# A nanobody against a bacterial DUF4326 protein

The surface covered by this nanobody was a largely helical face of a bacterial DUF4326 domain-containing protein. It combined a glutamate-rich helix with a hydrophobic patch near the C terminus. All structures and outcomes described here are computed predictions, and none was measured in the laboratory.

Target sequence: MSDLITQPMRIQRKRVKGWRLPANTVCVTRPGPWGNPFGSASEFNEAVECCSELRHVPEWMDFEKGQRILWIIEHMDELKGKNLACYCPPEKRCHADMLLIWSNL

Starting nanobody: QVQLQESGGGLVQAGGSLRLSCTASGRTDILGFMGWFRQAPGKEREFVATVSSLGRLTDYADSVKGRFTISRDNAKNTVYLQMNSLKPEDTAVYYCAARPLPIRRSVDEYNYWGQGTQVTVSS

Structure prediction before any mutation:
Amino acid sequence: MSDLITQPMRIQRKRVKGWRLPANTVCVTRPGPWGNPFGSASEFNEAVECCSELRHVPEWMDFEKGQRILWIIEHMDELKGKNLACYCPPEKRCHADMLLIWSNL
Amino acid sequence: QVQLQESGGGLVQAGGSLRLSCTASGRTDILGFMGWFRQAPGKEREFVATVSSLGRLTDYADSVKGRFTISRDNAKNTVYLQMNSLKPEDTAVYYCAARPLPIRRSVDEYNYWGQGTQVTVSS
């Protein structure tokens, strides 16, 4: 079978009775530690970029949100090889998209 | 796939100015930091400037601080390098670069590169 079946992917988490997180999958929704503390995927992505470059929370960023970003950066290797589940429909941009890329480099 | 195309290079007298542009196409939604590197004849490619995906963090090589300004227009998928007070030692091929990951200044950490544009500064 194709290696595409074994590659990490974004999975839509459903808000329906009986739905369960698949094997080898990490939920990246709030209130979990992988949740996006910002209003958009673009803001999340820039926050990861900036906090990774600076290794501290920049002055213009909300400190609590920045501390969560620093935690995500430090633990990002834990996501390597795992599917990432979020509520966003597949066609909508989500912070999980870049988490998949960053964690699997 | 991401493709980067530079423009705006040329010949200029010392003390003059040029503005370089770099337009990204393809999967531009995954781009993070974008920036500029340059390579003079006989030298290794070196970092010039970089800008974060929404523009809120910039950085410059010490040799260009105060003379060069990097900026970004995401509506056009374009990064600019405004080069003022040019010196003969700024003569180089200038390369646009991009990555989807948090930036490091090392050349080896960028995933996407343009083909380069020549800037020549005559005395």

Residues are numbered sequentially along each chain, without an antibody numbering scheme. Each trial mutated the reference, the best design so far, and was compared with it. Headings name binder residues.

## Histidine in place of Leu31

With histidine at this CDR1 position, predicted binding was essentially unchanged. The leucine had only grazed the target's Glu49, and histidine made no lasting contact, so little seemed to be at stake. The reference stayed.

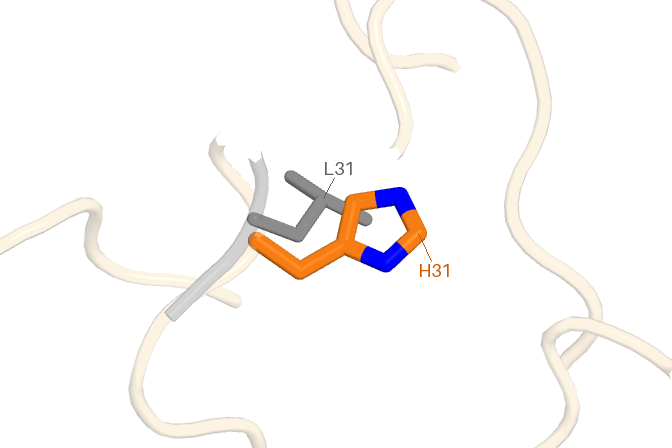
Histidine in place of Leu31, with no target residue near enough to draw; close-ups show old side chains gray, new ones orange and target residues blue. Here and below, any dashes link polar atoms that lie close in one sampled model; a bond that most other predictions lack is treated as absent in the text.

## Arginine in place of Ser53

The arginine variant ranked far lower. Ser53, in CDR2, had hydrogen-bonded to the target's Glu49, with both backbone and side-chain bonds. Arginine offered a complementary charge, yet the complex could no longer be modelled reliably, perhaps because the site had no room for it.

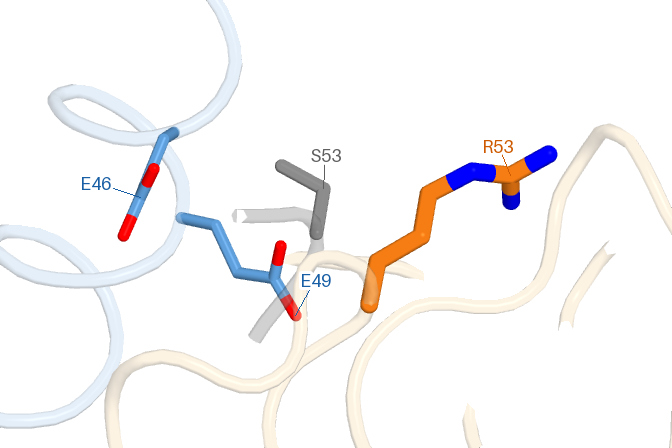
Arginine in place of Ser53, with target Glu46 and Glu49.

## Isoleucines in place of Leu54 and Leu57

These two CDR2 mutations sharply reduced predicted binding. The binder's Leu54 had lain against target Ser42, Glu43 and Glu46, with a backbone hydrogen bond to the last, while Leu57 met target Cys50 and Leu54. No dependable pose remained. Isoleucine branches nearer the backbone, which may have spoiled the fit at either site.

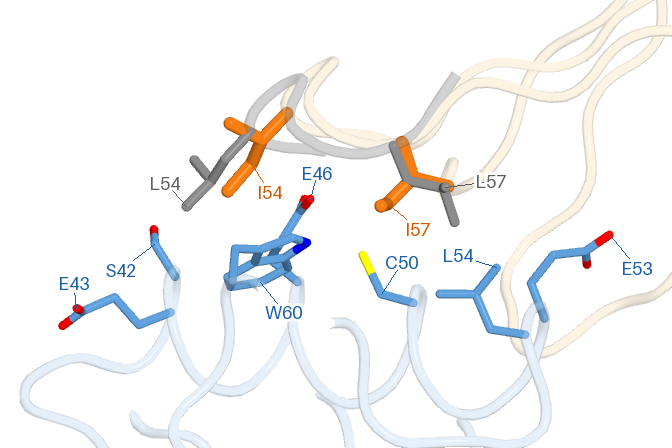
Isoleucines in place of Leu54 and Leu57, with target residues including Glu46, Cys50 and Leu54.

## Leucine in place of Ser52, phenylalanine in place of Pro100

Computed binding went down steeply with this pair. Ser52 had nestled against the target's Glu46 and hydrogen-bonded to it, which a leucine side chain cannot do. Pro100, in CDR3, had made no stable contact. The new pose was uncertain, and either mutation could have been responsible.

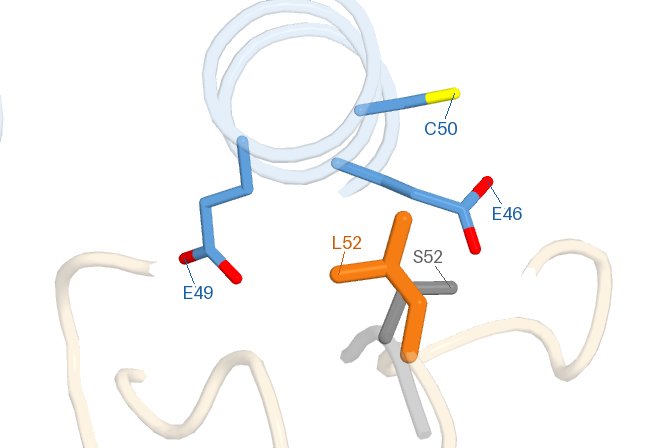
Leucine in place of Ser52, with target Glu46, Glu49 and Cys50.

## Proline in place of Leu31, valine in place of Arg56, threonine in place of Ile103

This triple mutant ranked much lower and could not be placed with confidence. Arg56 had formed a salt bridge and a backbone hydrogen bond with target Glu46 and leaned on Trp60, whereas Leu31 and Ile103 had scarcely engaged the target. Losing arginine's charge and reach was a plausible cause, though it was not isolated.

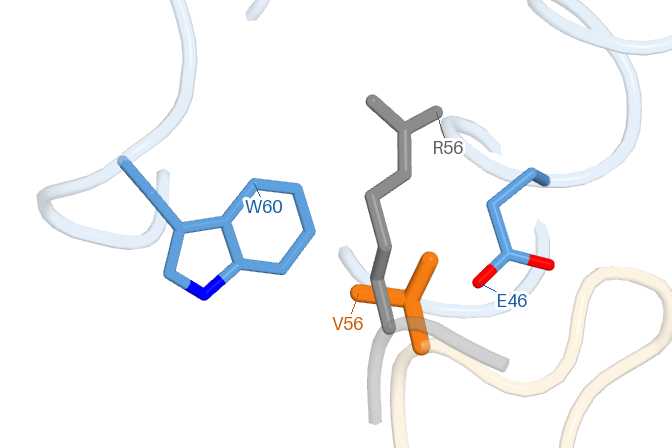
Valine in place of Arg56, with target Glu46 and Trp60.

## Leucine in place of Ile30

Leucine at this CDR1 position improved predicted binding, and the variant became the reference. Isoleucine had rested on the target's Met98 and Ile101, while leucine merely brushed them. The contacts did not explain the gain.

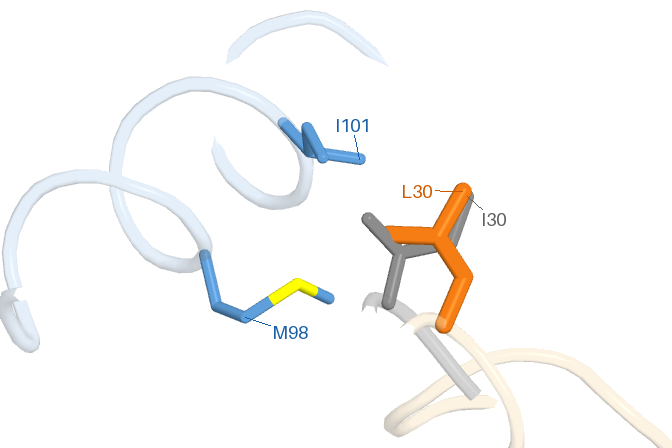
Leucine in place of Ile30, with target Met98 and Ile101.

## Aspartate in place of Gly55

Aspartate here sent computed binding far down. The backbone hydrogen bond to target Glu46 survived, but two CDR3 contacts vanished: Leu101 with target Asn45, and Ile103 with target Leu105. Charge repulsion from Glu46, or the loss of glycine's backbone freedom, may have shifted the binder.

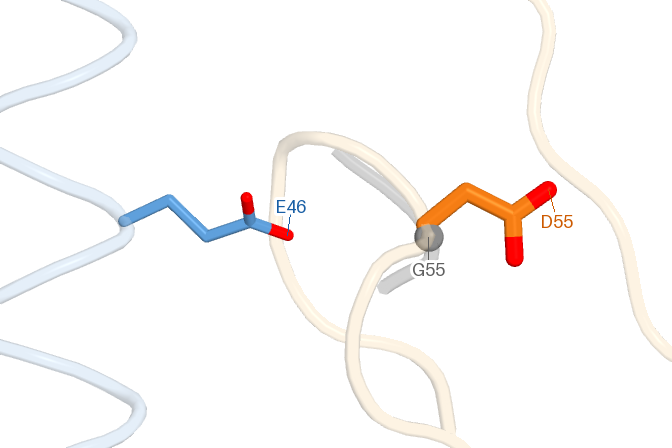
Aspartate in place of Gly55, with target Glu46.

## Proline in place of Phe33, aspartate in place of Ser53, valine in place of Leu101

Together these mutations greatly reduced predicted binding. Phe33 had contacted target Glu49 and Glu53, and Leu101 had spanned target Asn45, Glu49, Met98 and Trp102. No trustworthy pose emerged. Aspartate at 53 would put a negative charge beside Glu49, a likely liability, although the three effects could not be separated.

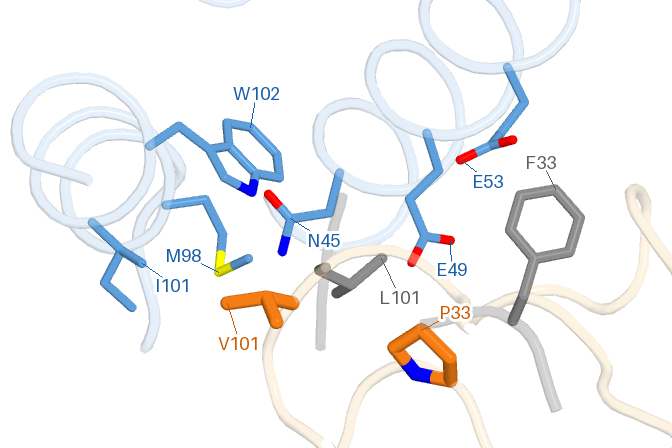
Valine in place of Leu101 and proline in place of Phe33, with target residues including Glu49, Met98 and Trp102.

## Proline in place of Phe33, isoleucine in place of Pro100, asparagine in place of Leu101

This combination ranked higher and became the reference. Pro33 still lay against target Glu49 but gave up phenylalanine's backbone hydrogen bond to it and the contact with Glu53. Ile100 gained a backbone hydrogen bond to target Trp102, and Asn101 met target Leu105 instead of leucine's former partners.

The binder's Ile103 moved from target Leu105 to Ile73, while its Asp59 came near the like-charged target Glu53. Removing Pro100 may have let CDR3 settle differently, but no single mutation could be credited.

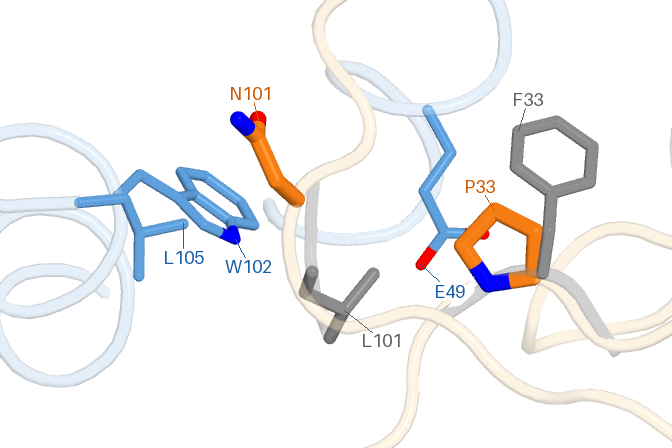
Asparagine in place of Leu101 and proline in place of Phe33, with target Glu49, Trp102 and Leu105 and the old binder laid onto the new pose.

## Phenylalanine in place of Pro33, leucine in place of Asn101, valine in place of Ile103

The two reversions plus valine lowered computed binding. Phe33 regained target Glu53, Leu101 kept target Leu105, and Pro102 picked up target Val48. Val103, however, only skimmed target Ser52, where isoleucine had reached target Ile73 and Met76. That lost hydrophobic packing may have contributed, as may the reversions.

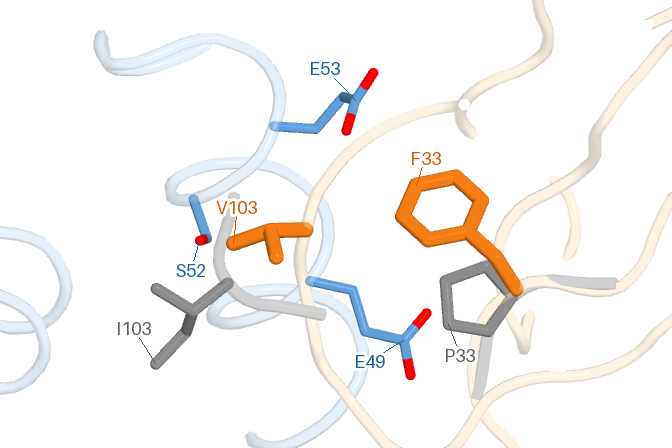
Valine in place of Ile103 and phenylalanine in place of Pro33, with target Glu49, Ser52 and Glu53 and the old binder laid onto the new pose.

## Isoleucines in place of Leu54 and Leu57, tyrosine in place of Glu109

With these three mutations the design ranked far lower, and its pose was unreliable. Glu109, in CDR3, had held no persistent contact, while both leucines had lain along the target's acidic helix. The result echoed the earlier isoleucine pair, suggesting that leucine's shape mattered at one or both positions.

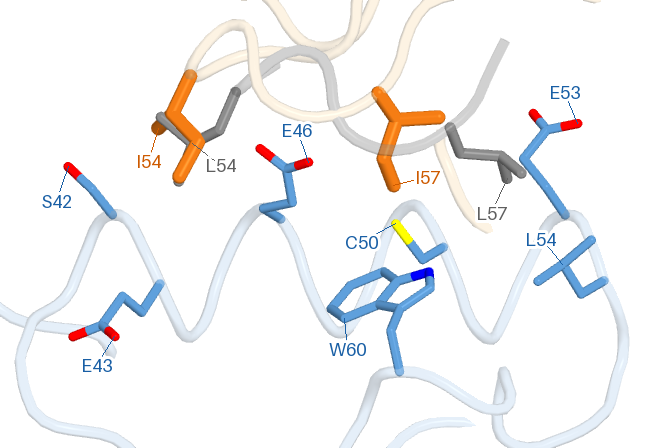
Isoleucines in place of Leu54 and Leu57, with target residues including Glu46, Cys50 and Glu53.

## Asparagine in place of Ser52

Predicted binding was greatly reduced by asparagine alone, and no convincing pose was found. Asparagine can donate hydrogen bonds, as serine had to target Glu46, but it is bulkier. Taken with the leucine variant, this suggested that the site needed small size as well as polarity.

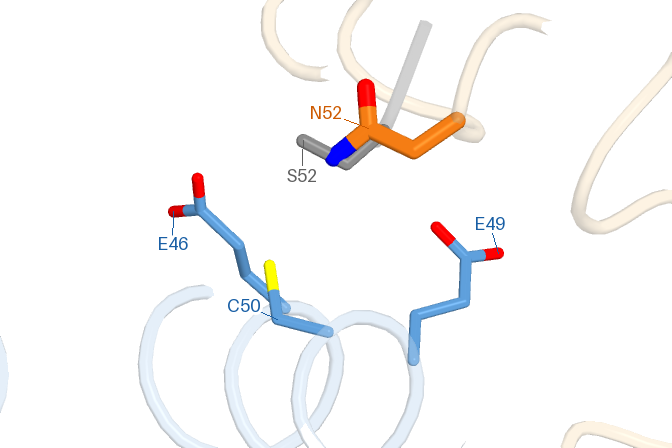
Asparagine in place of Ser52, with target Glu46, Glu49 and Cys50.

## Leucine in place of Ile103

The leucine variant ranked about level with the reference and was not retained. It kept the contact with target Ile73 and lost that with Met76, which was apparently dispensable.

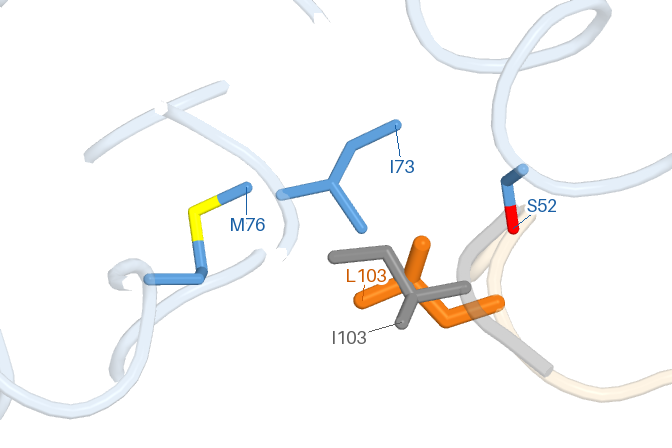
Leucine in place of Ile103, with target Ser52, Ile73 and Met76.

## Isoleucine in place of Val107

This CDR3 mutation left computed binding much as it was. Neither side chain engaged the target consistently, so the extra methylene probably had little to act on. Valine stayed in the reference.

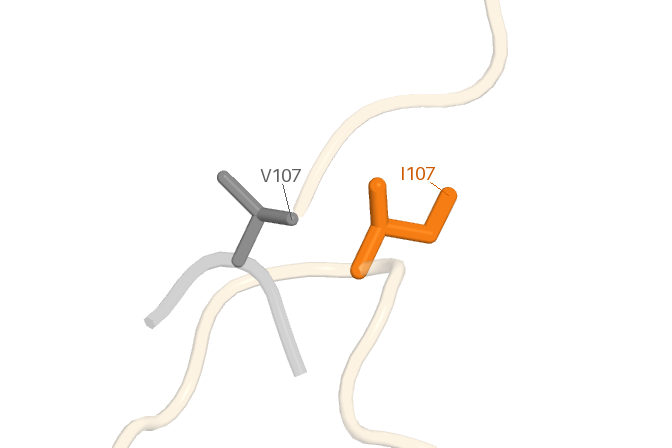
Isoleucine in place of Val107, with the old binder laid onto the new pose and no target residue near enough to draw.

## Glutamate in place of Leu57

Computed binding went down with glutamate. It kept target Cys50 and gained packing and a hydrogen bond with Trp60, but lost target Glu53 and Leu54. The new bond presumably could not repay the lost hydrophobic contact and the added charge beside an acidic helix.

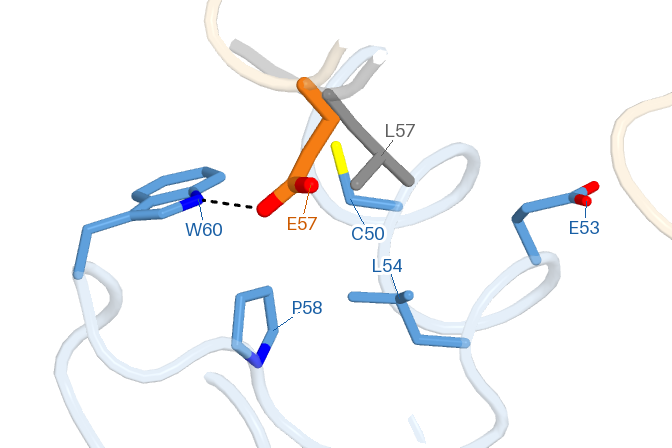
Glutamate in place of Leu57, with target residues including Cys50, Leu54 and Trp60.

## Leucine in place of Gly32, isoleucine in place of Val107

This pair improved predicted binding and was carried forward. Gly32 had lightly touched target Glu49, and neither new residue made a lasting contact, but the binder's Leu30 now settled onto target Met98. Since Ile107 alone had been neutral, Leu32 was the likelier cause, perhaps by shaping CDR1.

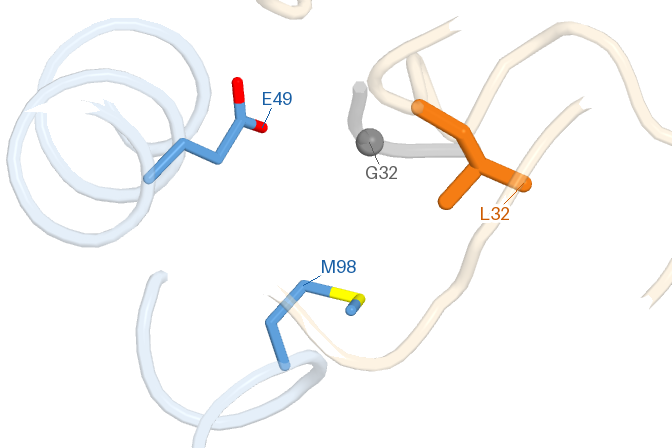
Leucine in place of Gly32, with target Glu49 and Met98.

## Serine in place of Pro33

The serine variant ranked far lower. A backbone hydrogen bond to target Glu49 replaced proline's packing, Leu32 gained target Glu49 and Trp102, and Pro102 gained target Val48. Yet Leu30 left target Met98, and Arg105 lost its packing against target Glu53. Proline's ring may have held the loop in a more favorable position.

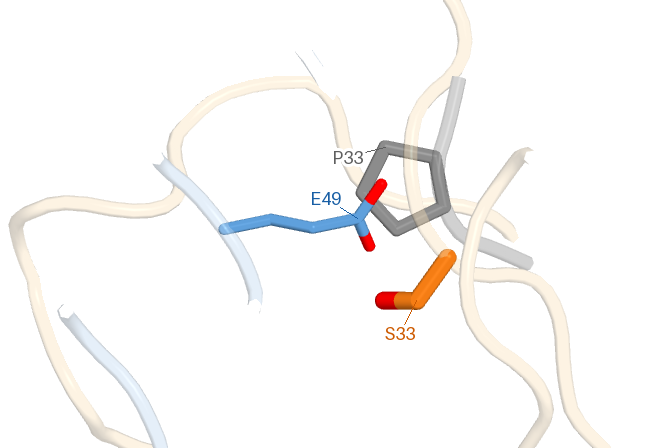
Serine in place of Pro33, with target Glu49.

## The final design

The best design overall carried Leu30, Leu32, Pro33, Ile100, Asn101 and Ile107. It ranked far higher than the start, and its interface was predicted with confidence.

Final sequence: QVQLQESGGGLVQAGGSLRLSCTASGRTDLLLPMGWFRQAPGKEREFVATVSSLGRLTDYADSVKGRFTISRDNAKNTVYLQMNSLKPEDTAVYYCAARINPIRRSIDEYNYWGQGTQVTVSS

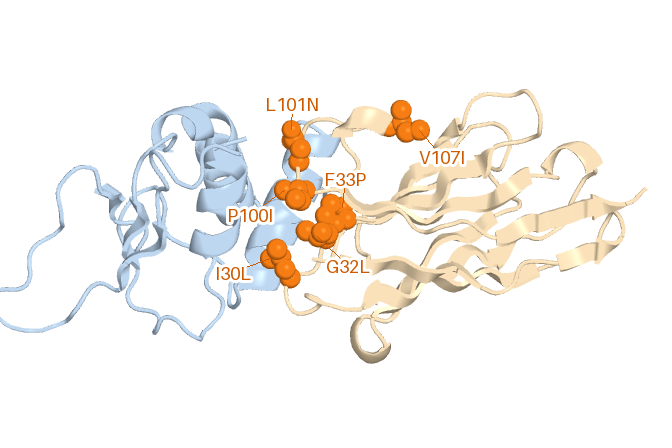
The final complex, with the target pale blue, the binder pale orange and side chains that differ from the start as orange spheres.

## What this target wants from a binder

The predictions favored an unaltered CDR2 against the acidic helix. Small hydroxyl side chains at binder positions 52 and 53 hydrogen-bonded to target Glu46 and Glu49. Leu54, Gly55 and Arg56 surrounded Glu46 with backbone hydrogen bonds, while Leu57 gave hydrophobic cover to target Cys50 and Leu54.

In CDR1, the models favored Leu30 against target Met98, with Leu32 alongside and Pro33 on target Glu49. In CDR3, Ile100, Asn101 and Pro102 met the patch around target Trp102 and Leu105, while positions 103 and 107 tolerated conservative hydrophobic swaps. Salt bridges joined binder Asp29 to target Arg93 and binder Arg105 to target Glu53, though neither was probed by mutation.

The predictions argued against bulkier residues at 52 or 53, acidic ones at 55 or 57, paired isoleucines at 54 and 57, and serine at 33. They favored close fit in CDR2 over simply adding a charge or a hydrogen bond.